Researcher: The target is a bacterial thioredoxin-like fold domain-containing protein, and the binder is an antibody Fv.

Target: MKIEVLGPGCKRCDQLYDNVKSAILGDEGATGIHLEKINDIHYFAKMGVFMTPGLIINGKTVSAGKVLSVEEIKAKIKENL

Starting design: VH: QVQLQESGPGLVAPSQSLSITCTVSGFSLTNNYVNWVRQPPGKGLEWLGMITVDGTTFYNSALKSRLSISKDNSKSQVFLKMNSLHTDDTARYYCARKNNYALDYWGQGTTLTVSS VL: DIVLTQSPASLSASVGETVTITCRASGNDTDNFAWYQQKQGKSPQLLVYYIDDLEDGVPSRFSGSGSGTQYSLKINSLQPDDFGSYYCQHMDGGTITFGGGTKLEIK

This is the structural model for those sequences.
Amino acid sequence: MKIEVLGPGCKRCDQLYDNVKSAILGDEGATGIHLEKINDIHYFAKMGVFMTPGLIINGKTVSAGKVLSVEEIKAKIKENL
Amino acid sequence: QVQLQESGPGLVAPSQSLSITCTVSGFSLTNNYVNWVRQPPGKGLEWLGMITVDGTTFYNSALKSRLSISKDNSKSQVFLKMNSLHTDDTARYYCARKNNYALDYWGQGTTLTVSS
Amino acid sequence: DIVLTQSPASLSASVGETVTITCRASGNDTDNFAWYQQKQGKSPQLLVYYIDDLEDGVPSRFSGSGSGTQYSLKINSLQPDDFGSYYCQHMDGGTITFGGGTKLEIK
């Protein structure tokens, strides 16, 4: 599973990244997840992310312009297993 | 220092077409989106459209059939074209930079009057 | 097609008062919400983005909030420089919608 956090390094972007890290570390079934932080506005546009932060799971944009909670992220991960 | 400056014809007759140019400085059109917004005299803001870094465009659905936005990255210019002008298209026309959050820098605007 | 209902359309207040301007969005629950100030004869200026984040240089007496589809801008302890028009903004996908505006006048 590949998870990408899209943003220029803003406060909300860093919060989302930290929440994703917490969701992965707190889930026994989360082995083999590759987490990446992306700062490329051309990639944001390609993925339809016009307001950051963005969250991409396995090439699918699951959120944009919102800081998801750890619980919401765990739910998104399970939906995309 | 980020700047946007609009330039347009000022006065245009009904049924003609409008072309307004936004010239930008202090940032690159390859890394920033640009939006067009208008304001009729004494009225509120109306979003017209946006052009993204890769040239994809979005338009106000009510005006979509009459609008075209394009850009020239090398000239640092964004273009707004509007066809079939009416007198109620009389407004101040702004271009504005979109960062990842909102419209953070605005031009001073240019006034268009549509009158016979 | 998002509709933003901004209220009140006009408001009179005195220096030192606290005022609240509201917007209600039809449809989507999102953090993509901003507030702009427009002083007479000037271009709009960004005040608040992401519901409650202040743009750099904006005084802390400005604050944004939101719950569900309701959003508010609060201005504590009004100063003479705060009088003008205020607009809320919602973004959904690639499209932007503005509220109808609130003209804030000195009483």
């Amino acid at each position: 599973m590949k998870i990408e956090v899209l943003g220029p390094g803003c406060k909300r972007c860093d919060q989302l990244y930290d929440n994703v890290k917490s969701a992965i570390l707190g889930d026994e079934g989360a082995t083999g997840i590759h987490l990446e932080k992306i700062n490329d506005i051309h990639y944001f546009a390609k993925m339809g992310v016009f307001m950051t932060p963005g969250l991409i799971i396995n090439g699918k944009t699951v959120s944009a312009g919102k800081v998801l909670s750890v619980e919401e992220i765990k739910a998104k991960i399970k939906e995309n297993l | 220092q980020v700047q946007l400056q609009e330039s347009g014809p000022g006065l245009v007759a009904p049924s003609q077409s409008l072309s307004i140019t936004c010239t930008v400085s202090g940032f690159s059109l390859t890394n920033n989106y640009v939006n067009w917004v208008r304001q009729p005299p004494g009225k509120g803001l109306e979003w017209l459209g946006m052009i993204t870094v890769d040239g994809t465009t979005f338009y106000n659905s009510a005006l979509k059939s009459r609008l075209s936005i394009s850009k020239d990255n090398s000239k640092s210019q964004v273009f707004l074209k509007m066809n079939s002008l009416h007198t109620d298209d009389t407004a101040r026309y702004y271009c504005a930079r979109k960062n990842n959050y909102a419209l953070d820098y605005w031009g001073q605007g240019t006034t268009l009057t549509v009158s016979s | 097609d998002i509709v933003l209902t901004q209220s009140p359309a006009s408001l009179s207040a005195s220096v030192g008062e606290t005022v609240t301007i509201t917007c209600r969005a039809s449809g989507n629950d999102t953090d993509n919400f901003a507030w702009y100030q427009q002083k007479q004869g000037k271009s709009p200026q960004l005040l608040v983005y992401y519901i409650d984040d202040l743009e750099d240089g904006v005084p802390s007496r400005f604050s944004g909030s939101g719950s569900g589809t309701q959003y508010s801008l609060k201005i504590n302890s009004l100063q003479p420089d705060d009088f003008g028009s205020y607009y809320c903004q919602h973004m959904d996908g690639g499209t932007i919608t503005f509220g109808g505006g609130t003209k804030l006048e000195i009483k």

How does it sit?

Modeller: Structures and outcomes here all come from computation, with no affinity measured. Numbering is sequential along each chain. Binder residues carry HC or LC, for heavy or light chain, and unprefixed residues are the target's.

HC Y33 and HC V53 rest against helical I41, and HC T30 hydrogen-bonds through its backbone to H42. In a target loop, F50 is surrounded by HC Y33, HC T52 and HC F58, while M51 meets LC N32 and LC M91. HC K98 hydrogen-bonds to the backbone of F50, and HC N100 and LC Y50 to that of T52. LC D52 and LC D53 form salt bridges with R12.

Researcher: What does HC D54->N do in CDR-H2?

Modeller: It is predicted to leave binding about the same. The aspartate grazes A45, and the neutral amide grazes A45 and K46, so the charge seems to matter little here.

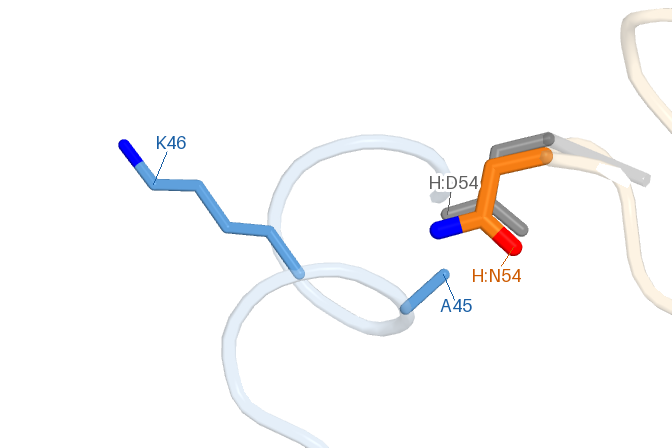
HC D54->N near A45 and K46, with the old side chain gray, the new one orange and target residues blue. Each close-up shows one of several predicted models, with close polar atoms joined by dashes; the discussion ignores those that don't recur across predictions.

Researcher: And HC Y101->T, in CDR-H3?

Modeller: Predicted binding hardly moves. The tyrosine lies against C10, whereas the smaller threonine only brushes T52. The ring's contact appears dispensable.

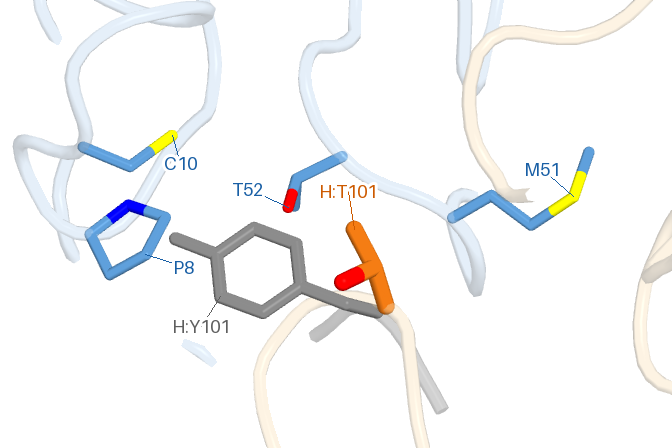
HC Y101->T with P8, C10, M51 and T52.

Researcher: What about its neighbour, HC A102->V?

Modeller: That is predicted to weaken binding. The alanine skims M51, but valine finds no lasting partner. Although HC Y101 gains M51, HC N100 leaves P8, and LC Y50 loses its hydrogen bonds to R12 and the T52 backbone. The branched side chain may disturb the surrounding loops.

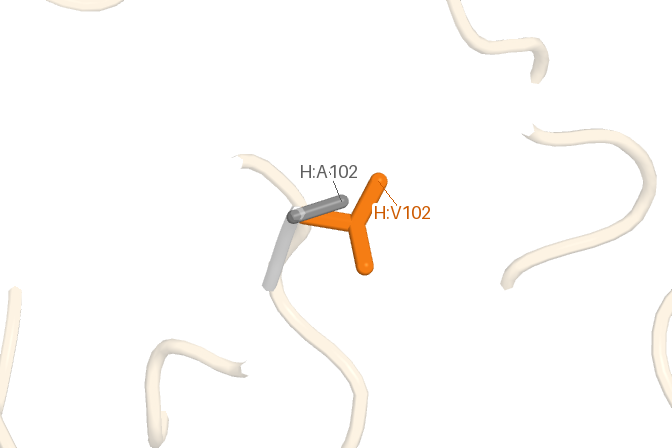
HC A102->V, with no target residue close enough to draw.

Researcher: Suppose a candidate combines HC Y33->F in CDR-H1, HC N100->K and LC Y50->N in CDR-L2.

Modeller: Binding is predicted to weaken sharply, and the Fv cannot be placed reliably. The original residues cover I41 and F50, P8 and T52, and R12, T52 and P53, respectively. Disturbing both hydrogen-bond partners of the T52 backbone could be costly, but no single mutation can be blamed.

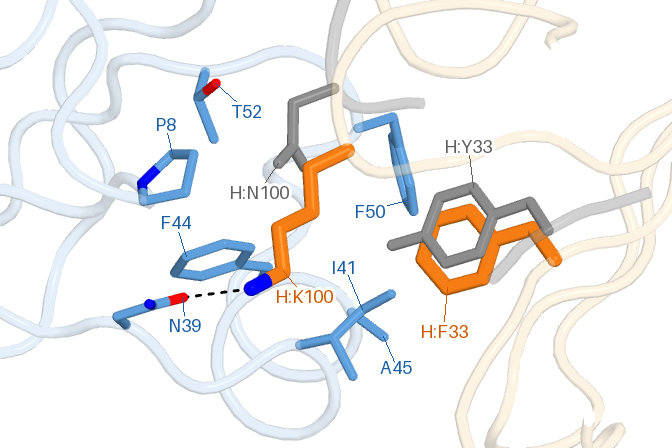
HC N100->K and HC Y33->F with target residues including P8, I41, F50 and T52.

Researcher: How about HC D54->N with HC F58->V in CDR-H2 and LC T30->N in CDR-L1?

Modeller: Together they are predicted to strengthen binding, and this becomes the current lead. HC N54 now hydrogen-bonds to H42, including its backbone, using an amide that can donate as well as accept. HC V58 gives up the ring's contact with F50, but HC M50 and HC K98 close against that residue. LC N30 lightly reaches A64, G65 and K66, where threonine made no regular contact. Since HC D54->N alone changed little, the gain presumably needs at least one of its companions.

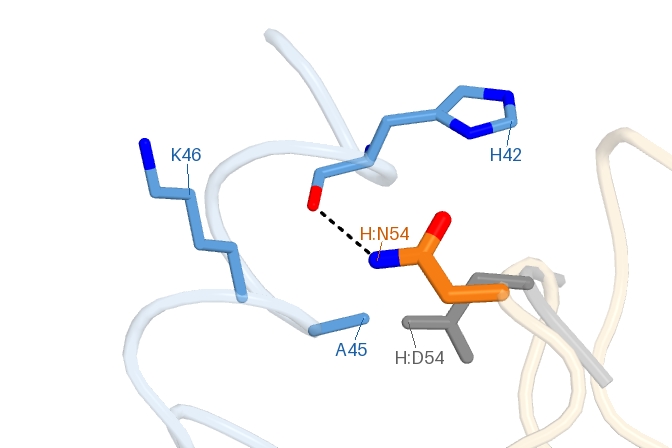
HC D54->N with H42, A45 and K46.

Researcher: On that lead, what comes of HC V53->N, HC K98->L and LC M91->P in CDR-L3?

Modeller: They are predicted to weaken binding greatly, leaving no trustworthy pose. In the lead, the valine meets I41 and H42, the lysine hydrogen-bonds to the F50 backbone, and the methionine touches F50 and M51. Asparagine is polar, leucine's side chain cannot hydrogen-bond, and proline constrains a loop. Any of these might contribute.

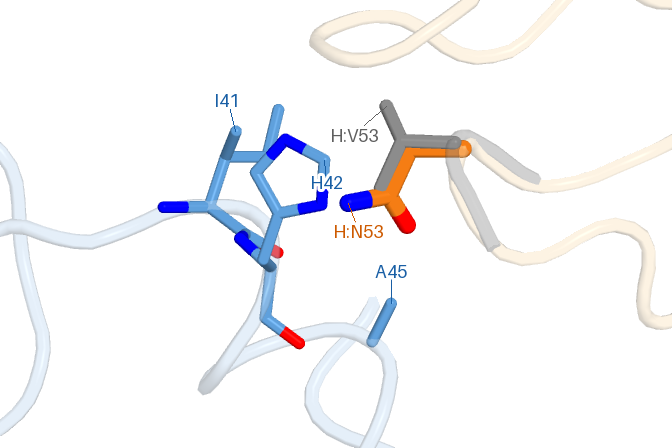
HC V53->N, laid onto the earlier design's pose, with I41, H42 and A45.

Researcher: And HC V58->H?

Modeller: This mutation is predicted to strengthen binding, so it joins the current lead. Histidine lies against F50, which valine does not engage. A flat ring with more reach probably suits that aromatic side chain.

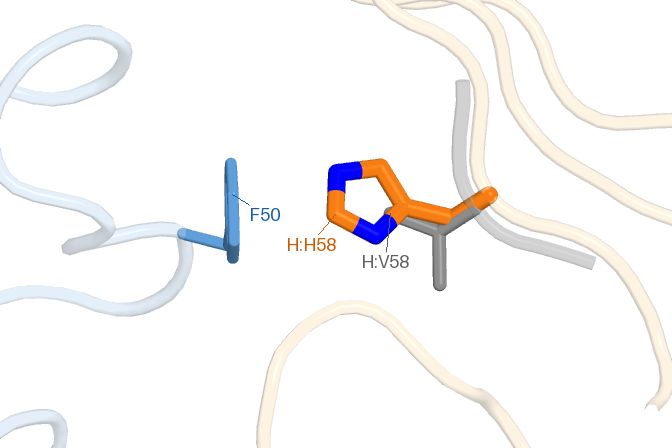
HC V58->H beside F50.

Researcher: What does the framework mutation LC Y49->L do?

Modeller: It makes no clear difference to predicted binding, and the lead stands. Neither residue holds on to the target. Elsewhere, HC T52 gains F50 and HC Y101 gains M51, while LC D31 loses a backbone hydrogen bond to G65 and HC N100 rearranges against T52. These shifts may cancel out.

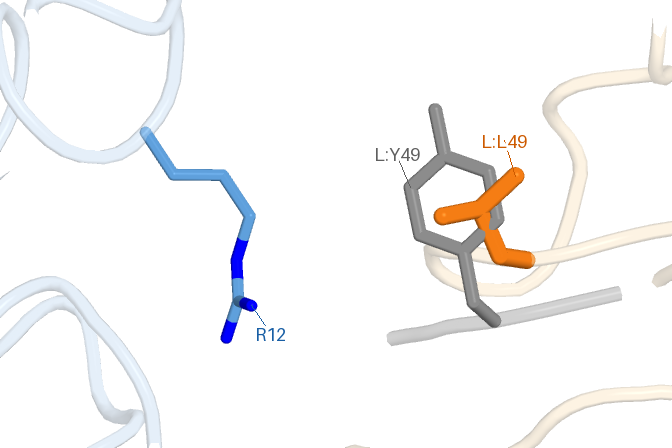
LC Y49->L near R12.

Researcher: Take HC Y33->M, HC V53->W and LC D31->T together.

Modeller: Much weaker binding is predicted, with no dependable placement. The lead uses HC Y33 against I41 and F50, HC V53 against I41 and H42, and the LC D31 backbone to hydrogen-bond with G65. Losing one ring and adding a bulky one nearby could spoil the fit around I41, though the effects cannot be separated.

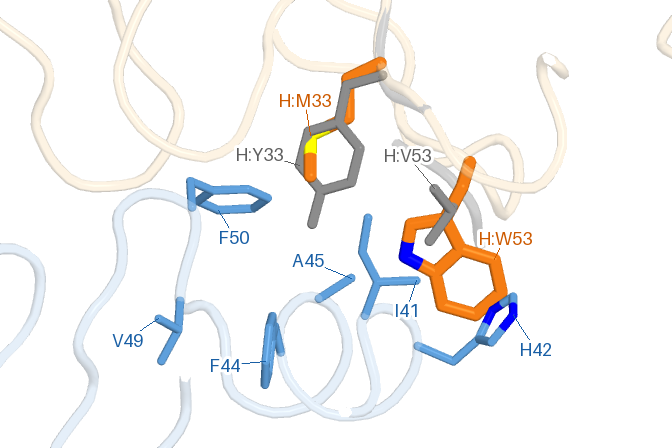
HC V53->W and HC Y33->M with target residues including I41, H42 and F50.

Researcher: What about HC N31->Q and LC N32->V, in each chain's first CDR?

Modeller: The pair is predicted to strengthen binding and is carried into the current lead. Glutamine, like asparagine, only skims I41 and H42. Valine keeps M51 and adds G65, and LC N30 settles against both, although LC M91 lets go of F50. A small nonpolar group plausibly suits the methionine, but neither mutation is tested alone.

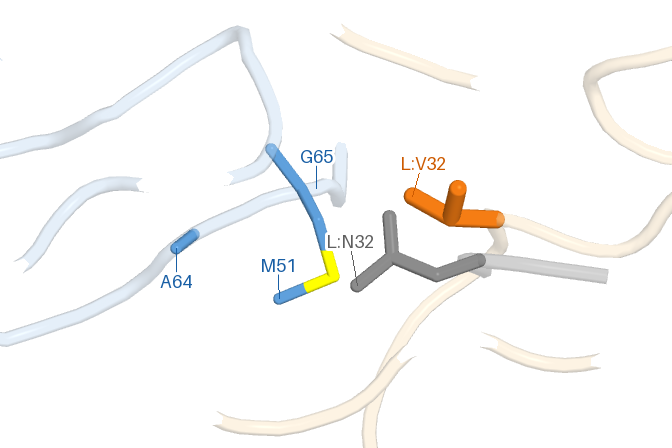
LC N32->V with M51, A64 and G65.

Researcher: And HC V53->M by itself?

Modeller: It is predicted to weaken binding substantially. Methionine retains I41 and H42 and reaches A45, and LC Y50 gains contact with T52, but HC N54 loses its hydrogen bond to the H42 backbone. The longer side chain may crowd the helix, so touching more residues need not help.

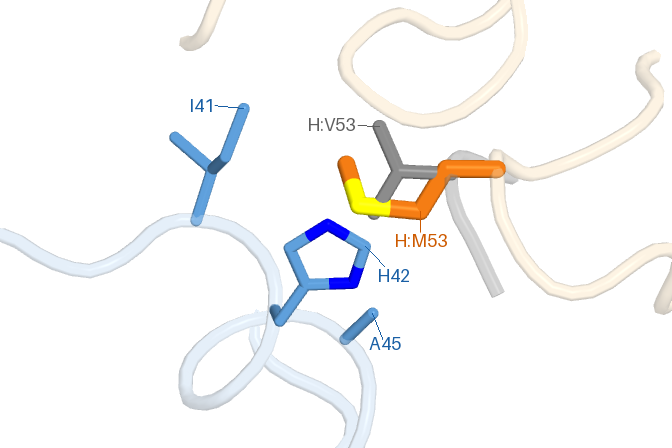
HC V53->M with I41, H42 and A45.

Researcher: How does HC Y33->F fare alone?

Modeller: Predicted binding is essentially unchanged, and the lead keeps tyrosine. Phenylalanine preserves the contacts with I41 and F50 and adds A45. The hydroxyl looks unnecessary, which points toward the other mutations in the earlier candidate containing this one.

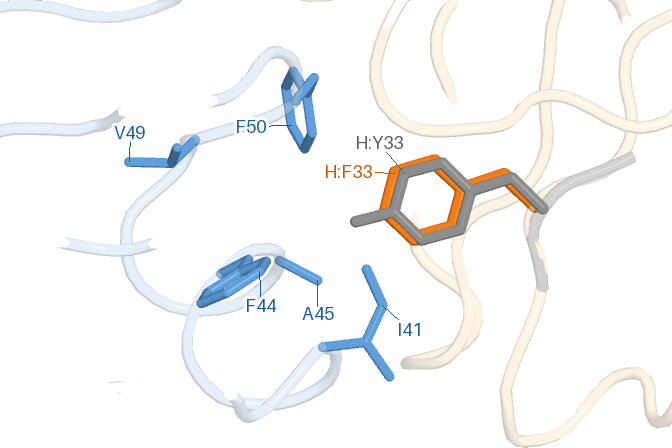
HC Y33->F with I41, F44, A45, V49 and F50.

Researcher: What happens with HC H58->F plus LC Y50->L?

Modeller: This candidate is predicted to weaken binding markedly. Phenylalanine still meets F50, though HC M50 no longer does. Leucine stays against R12 but lacks tyrosine's hydrogen bond to the T52 backbone. LC D52 and LC D53 lose their salt bridges to R12, while LC D31 gains one. I suspect the LC mutation, since the starting design accommodates HC F58, but that is an inference.

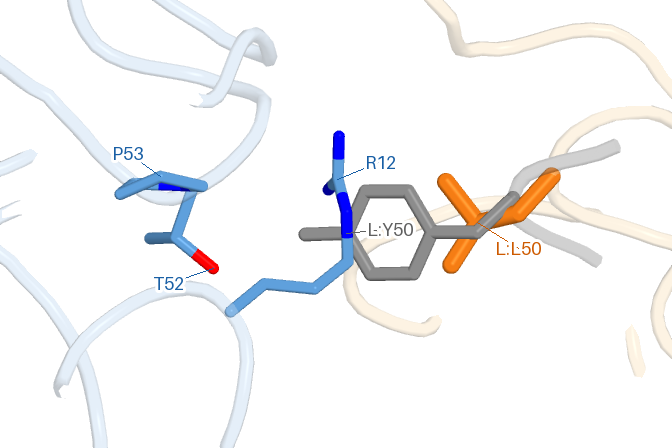
LC Y50->L with R12, T52 and P53.

Researcher: And HC Q31->Y with LC V32->L?

Modeller: They are predicted to weaken binding by a wide margin. Tyrosine presses against H42, which glutamine only brushes. Leucine keeps valine's partners, M51 and G65, but LC N30 loses M51. Both side chains grow, so crowding is possible, though the contacts hardly explain so large a drop.

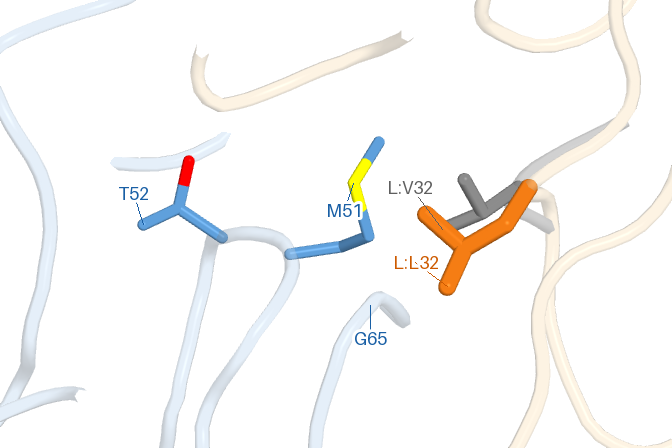
LC V32->L with M51, T52 and G65.

Researcher: What of LC D29->E in CDR-L1?

Modeller: The prediction for binding stays level. Aspartate has a glancing contact with A64 and K66, and glutamate has nothing persistent. This position seems peripheral.

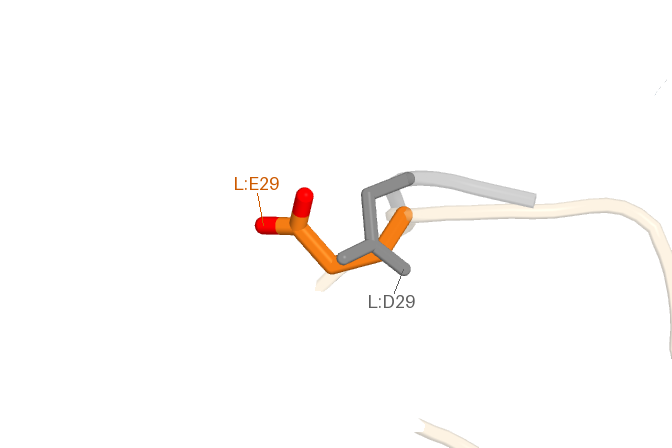
LC D29->E, with no target residue near enough to show.

Researcher: How about HC Y33->S with LC D92->T in CDR-L3?

Modeller: A large weakening of binding is predicted, and the pose becomes uncertain. Serine is too small to replace the ring spanning I41 and F50, whereas the aspartate only grazes M51. The missing ring is the likelier cause, though it is not isolated.

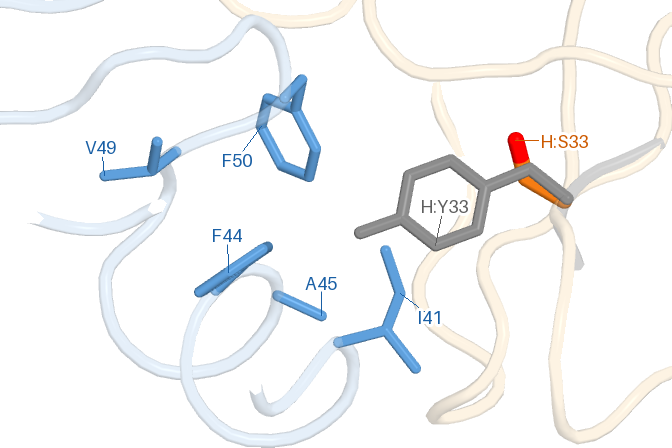
HC Y33->S, laid onto the earlier design's pose, with target residues including I41 and F50.

Researcher: And LC D52->H in CDR-L2?

Modeller: It is predicted to have little effect on binding, so the lead is retained. The salt bridge with R12 gives way to a faint contact, while HC T52 gains F50. LC D53 still pairs with R12, which may suffice.

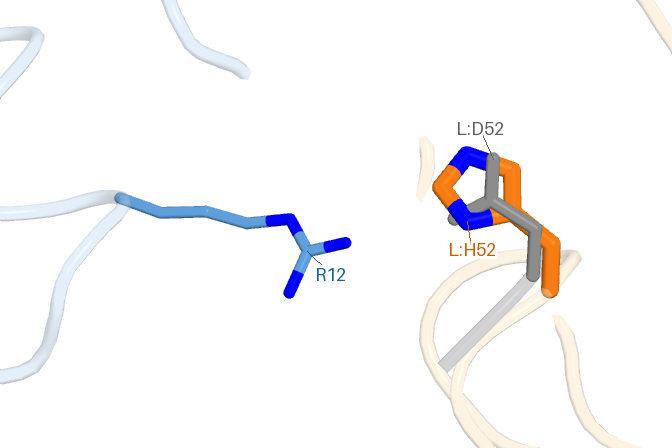
LC D52->H beside R12.

Researcher: Which design is best overall?

Modeller: The current lead, carrying HC N31->Q, HC D54->N, HC F58->H, LC T30->N and LC N32->V. It is predicted to bind far more strongly than the start, with a confidently modelled interface.

Final design: VH: QVQLQESGPGLVAPSQSLSITCTVSGFSLTQNYVNWVRQPPGKGLEWLGMITVNGTTHYNSALKSRLSISKDNSKSQVFLKMNSLHTDDTARYYCARKNNYALDYWGQGTTLTVSS VL: DIVLTQSPASLSASVGETVTITCRASGNDNDVFAWYQQKQGKSPQLLVYYIDDLEDGVPSRFSGSGSGTQYSLKINSLQPDDFGSYYCQHMDGGTITFGGGTKLEIK

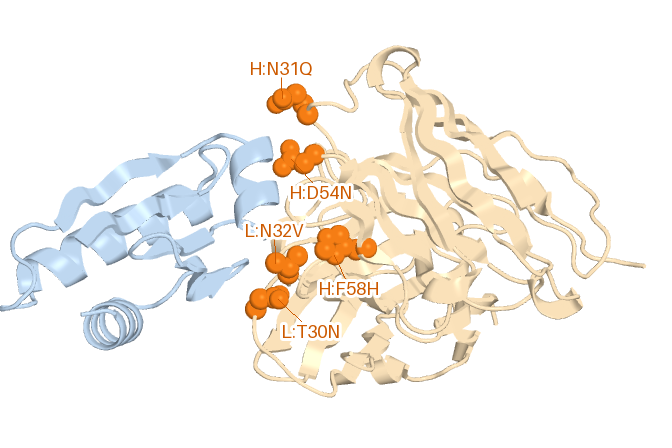
The final complex, with the target pale blue, the binder pale orange and side chains differing from the start as orange spheres.

Researcher: What does this target want from a binder?

Modeller: The predictions favor rings around F50: tyrosine or phenylalanine at HC 33, which also covers I41, and histidine over valine at HC 58. Against the I41 and H42 helix, they favor compact HC V53 beside hydrogen-bonding HC N54. At M51 and G65, the best design uses LC V32 and LC N30, supported by LC M91 and the LC D31 backbone. It keeps HC K98 and LC Y50 as donors to the F50 and T52 backbones, HC N100 against T52, and acidic residues near R12, although LC D52 is replaceable.

They argue against methionine at HC 53 and valine at HC 102. Less certainly, because the evidence comes from combined mutations, avoid removing the HC 33 ring, replacing LC Y50, or enlarging HC 31 and LC 32 together.